# Substitutions in a nanobody against a HicA family toxin

An aspartate in a loop stood out at this site, met by three residues of the starting nanobody. It belonged to the target, a type II toxin-antitoxin system HicA family toxin. All structures and outcomes here were computed, so the effects are plausible but untested predictions.

Target: MPPLAPVSWRELVKRFRELGFEGPYAGGRHPQMRRVDVTVVIPNQHEGDIGVGLLQRILRQAGVSRDEWLGQ

Starting nanobody: EVQLVESGGGLVQPGGSLRLSCAASGVDTSRSIMGWFRQAPGKGREFVATHLIWGSSSRTNYADSVKGRFTISRDNAGNSVYLQMNSLRAEDTAVYYCLFDRLGGRGGPPPKKYWGQGTQVTVSS

In silico complex, binder last:
């Protein structure tokens, strides 16, 4: 299994859309993406690239497995 | 063409049970969600339960209001989904809609959702 790598904000959004999420939607202080069964909060676009640690937390919140994220 | 065929709705007393079924045809199930949503009169459509397949892995998700009472399951081929509804309550009264959500992989077609026509569940004393 390849390790998780940092990603840009735009790539995060693109990958989540490929996994059936919609958005991002404006809400509170941070945007949200939604799939039929789960909502996930993502960083604001201005906050730079998303490191592996933060990515892991986002995936856990979204219920997205490593295999799903990697497209395997 | 994708088609979803739902069955199993009906009238039942509080505390009773029903089993909903939904069969999808014309689908690739290898990376997909099947599940159930419901809509009571005057309300929006709400999440009930989902079953996700991703290759050889699967998992389920439930709304808090149905945990412990409803069980979702999916056949081995992945194109039929079932909802066992136990300990039914008046607030479970709704039209239940089957969902098939084709998820994307890299380089594949974009994700797409398909909805059934709905089946009525009425829980009344």
């Amino acid at each position: 299994m390849p390790p998780l790598a940092p990603v840009s904000w735009r790539e995060l959004v693109k990958r989540f859309r490929e996994l059936g999420f919609e958005g991002p939607y404006a809400g509170g202080r941070h945007p949200q993406m939604r799939r039929v069964d789960v909502t996930v909060v993502i960083p604001n676009q201005h906050e730079g690239d998303i490191g592996v640690g933060l990515l892991q937390r986002i995936l856990r919140q979204a219920g997205v497995s490593r295999d799903e994220w990697l497209g395997q | 063409e994708v088609q979803l065929v739902e069955s199993g709705g009906g009238l039942v007393q509080p505390g009773g049970s029903l089993r909903l079924s939904c069969a999808a045809s014309g689908v690739d199930t290898s990376r997909s969600i099947m599940g159930w949503f419901r809509q009571a009169p005057g309300k929006g459509r709400e999440f009930v339960a989902t079953h996700l397949i991703w290759g050889s892995s699967s998992r389920t998700n439930y709304a808090d209001s149905v945990k412990g009472r409803f069980t979702i399951s999916r056949d081995n081929a992945g194109n039929s989904v079932y909802l066992q509804m136990n300990s039914l309550r008046a607030e479970d009264t709704a039209v239940y809609y089957c969902l098939f959500d084709r998820l994307g992989g890299r380089g594949g077609p974009p994700p797409k959702k398909y909805w059934g026509q709905g089946t009525q569940v009425t829980v009344s004393s």

Numbering is sequential along each chain. Substitutions always refer to the binder.

## Step 1: Leu52 to Phe, Leu103 to Ser, Gly104 to Ser, Pro111 to Asp

Both leucines only grazed the target. Gly104 made a backbone hydrogen bond with target Glu18, and Pro111 lay against Glu18 and Gly20. Should the binder carry all four substitutions, its affinity was predicted to fall. No reliable pose emerged to explain why.

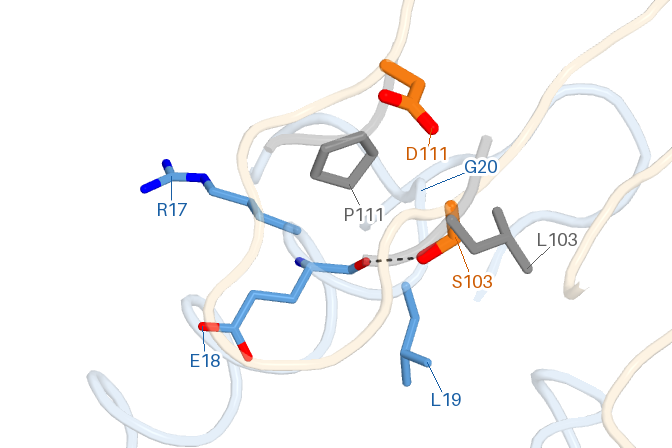
Leu103 to Ser and Pro111 to Asp near target Glu18 and Gly20, with old side chains gray, new ones orange and target residues blue. Here and below, any dashes link polar atoms that lie close in one sampled model; some don't hold up in repeat predictions, and the text doesn't count them.

## Step 2: Asp101 to Phe

Asp101, in CDR3, brushed target Arg35 and Val36. The computed call was far better, and the substitution was kept. Phe101 packed against both residues and Gly20, probably because a ring covers this partly nonpolar patch better than a carboxylate.

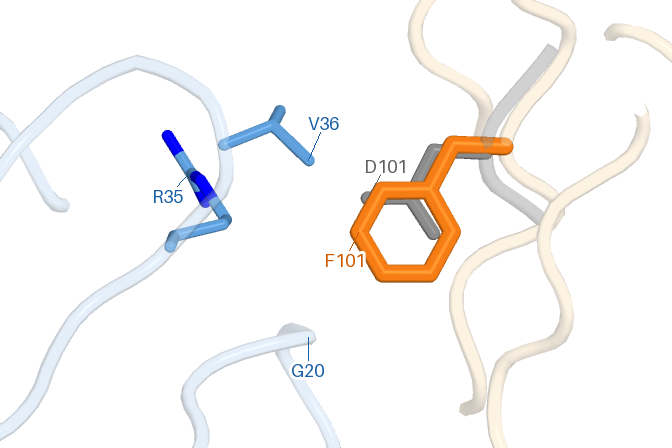
Asp101 to Phe beside target Gly20, Arg35 and Val36.

## Step 3: Leu52 to Tyr

Leu52, in CDR2, made only glancing contact with target Arg35 and Glu68. With tyrosine in place, predicted binding was reduced. The ring packed on both residues and the hydroxyl bonded to Glu68, so the contacts did not explain the loss.

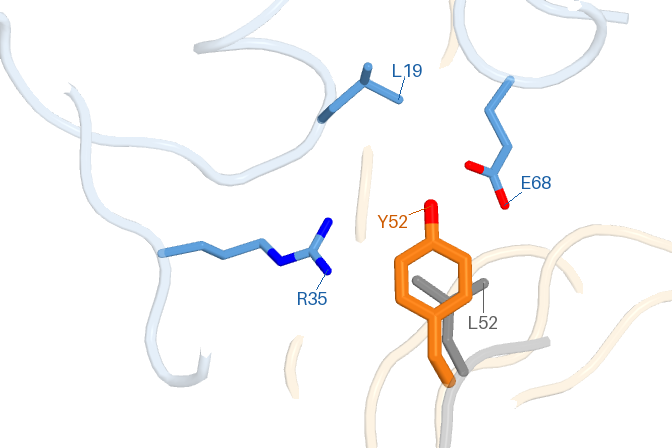
Leu52 to Tyr beside target Arg35 and Glu68.

## Step 4: Trp54 to Tyr, Ser58 to Thr, Gly104 to Phe, Gly105 to Arg

Trp54 rested on target Leu19, Glu68 and Gly71 and hydrogen-bonded to the Gln72 backbone. Gly104 bonded to the target's Glu18 backbone, while Ser58 and Gly105 had no lasting contacts. Compared with the best design so far, this variant showed a gain in predicted affinity, and all four substitutions were kept.

Tyr54 lay on target Asp67, Glu68 and Gln72, Phe104 covered Glu18, Leu19 and Gly71, and Arg105 bonded to the Gln72 backbone. Thr58 made no steady contact. Binder Arg106 gained bonds to the target's Leu70 and Gly71 backbone, while binder Arg59 lost its salt bridge to Glu68. The tighter hold on the target's C-terminal end may have helped, but this step could not apportion credit.

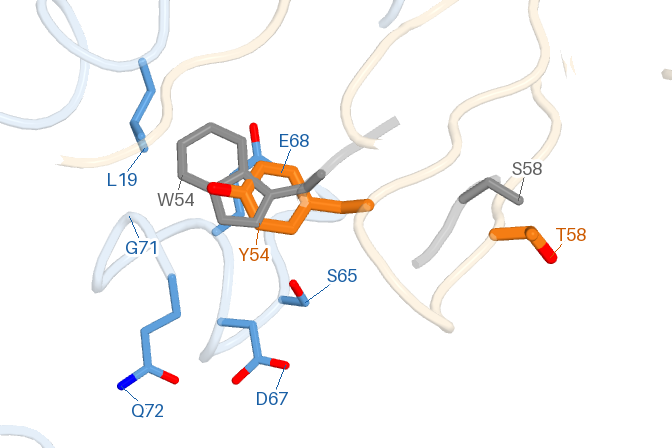
Trp54 to Tyr and Ser58 to Thr, with target Asp67, Glu68 and Gln72.

## Step 5: Arg59 to Glu

Arg59, in CDR2, leaned on target Gly63. Should it become glutamate, affinity was expected to fall sharply. Glu59 sat near target Glu68 and the pose shifted, suggesting repulsion between the carboxylates.

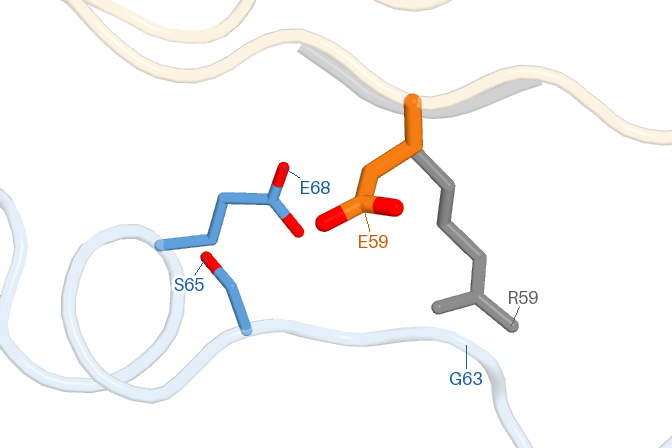
Arg59 to Glu near target Gly63 and Glu68, with the old binder laid onto the new pose.

## Step 6: Leu52 to Gln, Leu103 to Lys, Arg106 to Tyr, Pro111 to Ile

The leucines hardly met the target. Arg106 bonded to the backbone of target Leu70 and Gly71, and Pro111 covered Glu18, Leu19 and Gly20. The predicted verdict was far worse. Without a dependable pose, no single substitution could be blamed.

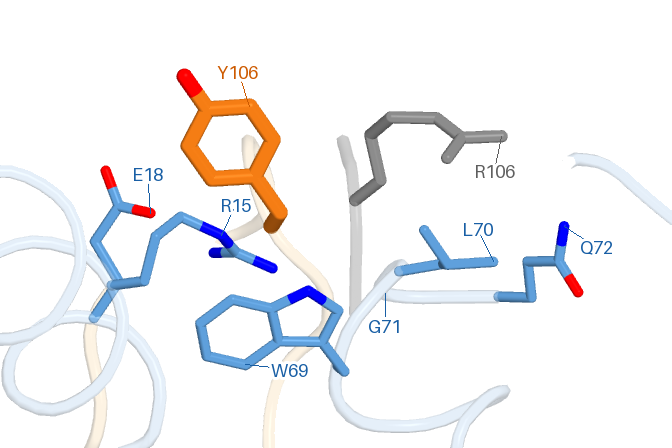
Arg106 to Tyr near target Leu70 and Gly71, with the variant laid onto the earlier pose.

## Step 7: Arg31 to Gly, Leu52 to Gln, Tyr54 to Phe, Lys113 to Gly

Arg31, in CDR1, bonded to the target's Gln72 backbone, and Leu52 was in loose contact. Tyr54 packed on target Asp67, Glu68 and Gln72, and Lys113 on Val36. With these substitutions applied, modelled binding was greatly reduced. Phe54 kept the packing and Gln52 bonded to the target's Gly63 backbone, but neither glycine held a contact. Those losses, or the missing hydroxyl at 54, may have contributed.

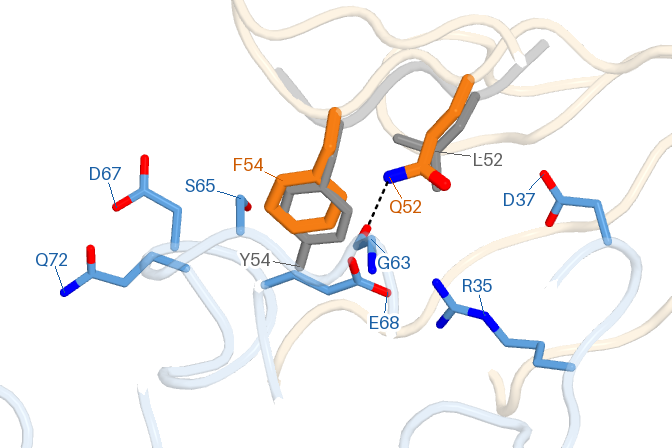
Tyr54 to Phe and Leu52 to Gln, with target Gly63, Asp67, Glu68 and Gln72.

## Step 8: Tyr54 to Trp

Tyr54 lay across target Asp67, Glu68 and Gln72. Against the best design so far, restoring tryptophan brought a large loss of predicted affinity. The pose moved, Trp54 settled on target Glu18, Leu19 and Glu68, and binder Phe104 lost Leu19 and Gly71. The two rings apparently competed for one surface.

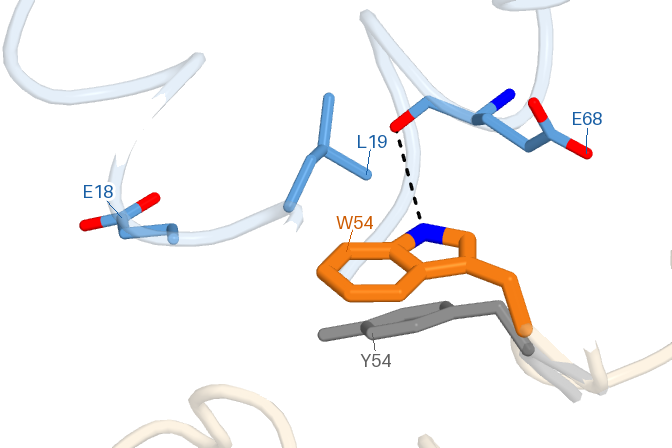
Tyr54 to Trp near target Glu18, Leu19 and Glu68, with the old binder laid onto the new pose.

## Step 9: Ile33 to Lys, Leu52 to Gln, Phe104 to Tyr, Pro111 to Tyr

Ile33 packed on target Val36 and Asp37, and Leu52 skimmed the surface. Phe104 and Pro111 shared target Glu18 and Leu19. Should the binder carry this set, affinity was predicted to hold about steady, and the set was not kept. Lys33 formed a salt bridge with target Asp37 but neared the like charge of Arg35, Gln52 bonded to Glu68, and each tyrosine packed on fewer residues than its predecessor. Gains and losses perhaps cancelled.

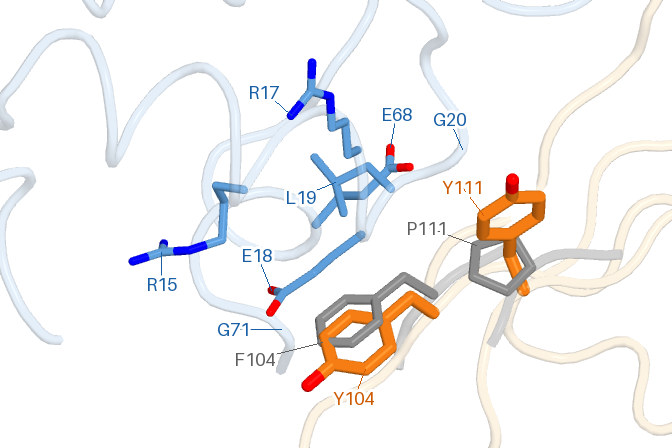
Pro111 to Tyr and Phe104 to Tyr near target Glu18, Leu19 and Gly20.

## Step 10: Tyr54 to Phe

Tyr54 contacted target Asp67, Glu68 and Gln72. The computed call on removing its hydroxyl alone was far worse. In a shifted pose, Phe54 lay on target Leu19 and Glu68, and binder Phe104 again lost Leu19 and Gly71. Although it had no identified hydrogen bond, the hydroxyl may have helped keep the ring on the more polar surface.

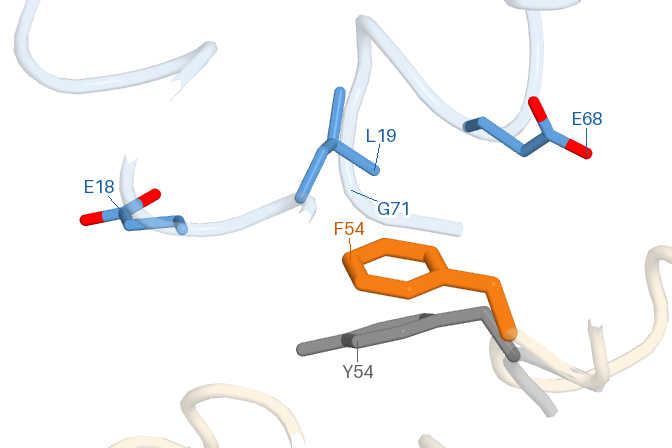
Tyr54 to Phe near target Leu19 and Glu68, with the old binder laid onto the new pose.

## Step 11: Arg31 to Trp, Leu52 to Ile, Leu99 to Arg, Phe104 to Leu

Arg31 bonded to the target's Gln72 backbone, and Leu52 made slight contact. Leu99 packed on target Val36, and Phe104 on Glu18, Leu19 and Gly71. With all four replaced, predicted binding dropped steeply. The pose was too uncertain to reveal a cause.

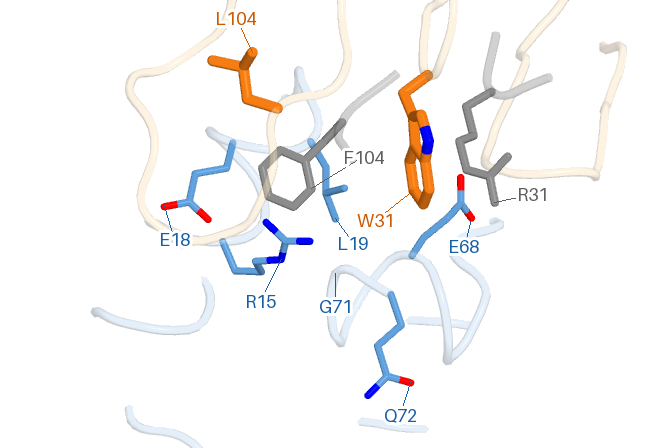
Phe104 to Leu and Arg31 to Trp, with target Glu18, Leu19, Gly71 and Gln72.

## Step 12: Phe104 to Met

Phe104 spanned target Glu18, Leu19 and Gly71. Relative to the best design so far, methionine gave a large loss of computed affinity. Met104 held only Glu18, by packing and a backbone bond, and binder Tyr54 slid toward target Leu19. A flexible chain seemed unable to replace a broad ring.

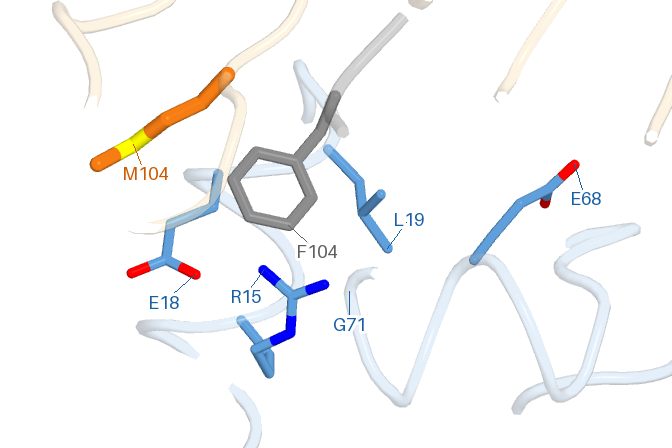
Phe104 to Met beside target Glu18, Leu19 and Gly71.

## Step 13: Ile33 to Leu

Ile33, in CDR1, sat against target Val36 and Asp37. Should leucine take its place, affinity was expected to fall substantially. Leu33 scarcely reached them, and binder Phe101 also lost Val36. Moving the side chain's branch probably loosened the local fit.

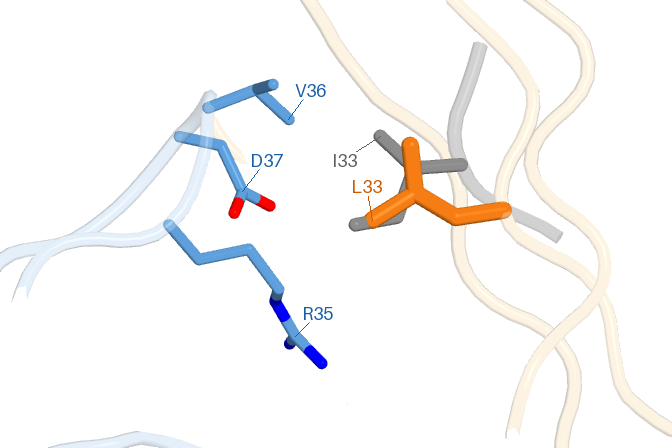
Ile33 to Leu beside target Arg35, Val36 and Asp37.

## Step 14: Arg105 to Thr

Arg105 hydrogen-bonded to the backbone of Gln72, the target's last residue. The prediction for threonine was far worse. Thr105 had no stable contact, the pose shifted, and binder Arg31 and Tyr54 also lost Gln72. Threonine was probably too short to supply the bond.

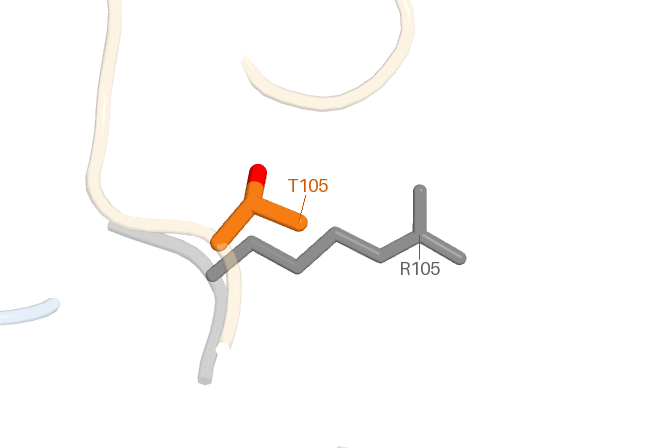
Arg105 to Thr, with the old binder laid onto the new pose and no target residue close enough to draw.

## Step 15: Arg105 to Met

Arg105's contact was again its bond to target Gln72. With methionine applied, modelled binding was much reduced. Met105 found no partner and the pose moved. Length alone seemed insufficient without arginine's hydrogen-bond donors or charge.

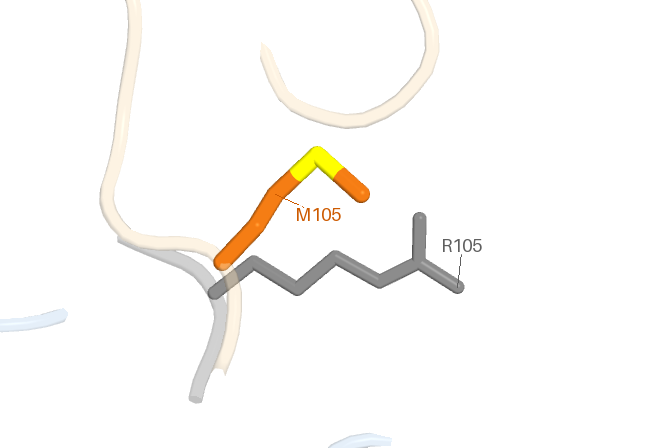
Arg105 to Met, with the old binder laid onto the new pose and no target residue within drawing range.

## Step 16: Leu52 to Tyr

Leu52 lightly touched target Arg35, Asp37 and Glu68. Compared with the best design so far, tyrosine showed a gain in predicted affinity and was kept. Tyr52 packed on and hydrogen-bonded to target Ser65 and Glu68, also bonding to the Ser65 backbone. The same substitution had lost in step 3, so the step 4 changes probably positioned it to reach Ser65.

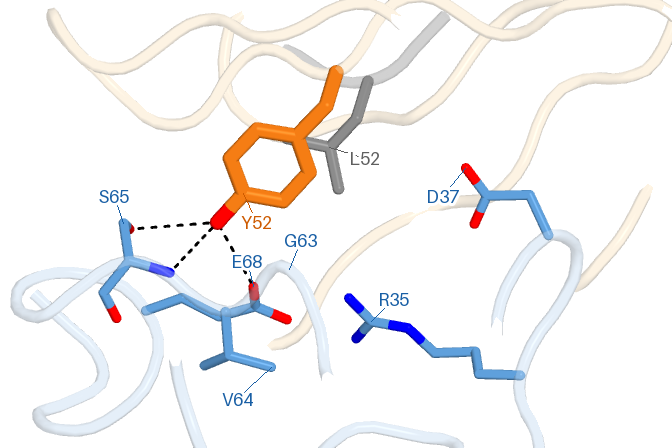
Leu52 to Tyr beside target Ser65 and Glu68.

## Step 17: Phe104 to Tyr

Phe104 covered target Glu18, Leu19 and Gly71. Should it gain a hydroxyl, affinity was predicted to stay about level, and phenylalanine was retained. Tyr104 still packed on Leu19 and Gly71, suggesting that the ring was what mattered.

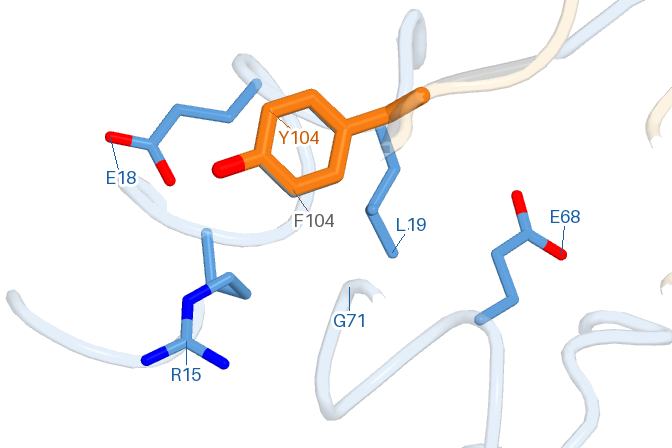
Phe104 to Tyr beside target Glu18, Leu19 and Gly71.

## The final design

The best design came from step 16 and carried Leu52 to Tyr, Trp54 to Tyr, Ser58 to Thr, Asp101 to Phe, Gly104 to Phe and Gly105 to Arg. It was predicted to bind far better than the start, with a confidently modelled interface.

Final nanobody: EVQLVESGGGLVQPGGSLRLSCAASGVDTSRSIMGWFRQAPGKGREFVATHYIYGSSTRTNYADSVKGRFTISRDNAGNSVYLQMNSLRAEDTAVYYCLFFRLFRRGGPPPKKYWGQGTQVTVSS

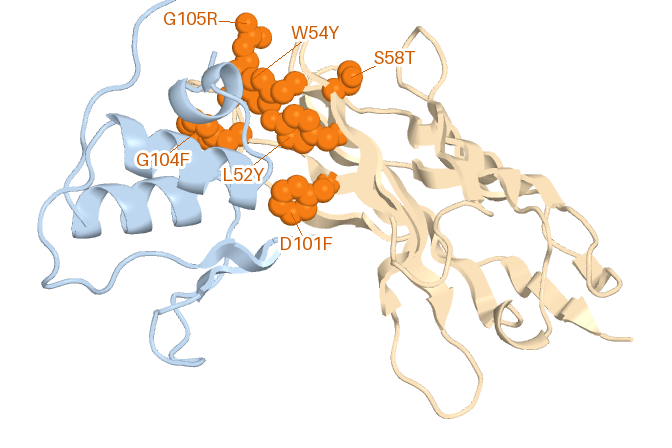
The final complex, with the target pale blue, the binder pale orange and side chains differing from the start as orange spheres.

## What this target wants from a binder

The predictions favored aromatic rings in CDR3: phenylalanine at 101 over target Gly20, Arg35 and Val36, and phenylalanine or tyrosine at 104 over Leu19 and Gly71. In CDR2 they favored tyrosine at 54 along target Asp67, Glu68 and Gln72, and at 52 once it could reach Ser65. Binder Arg105, alongside Arg31 and Arg106, held the target's C-terminal backbone. Binder Phe37 and Leu99 packed on target Val36, while Phe47, Thr50, Arg59 and Asn61 surrounded Asp37.

In this setting, the predictions argued against glutamate at binder position 59, tryptophan or phenylalanine at 54, methionine at 104, threonine or methionine at 105, and leucine at 33. They also favored judging each substitution with its neighbours, since an added contact did not always improve the design.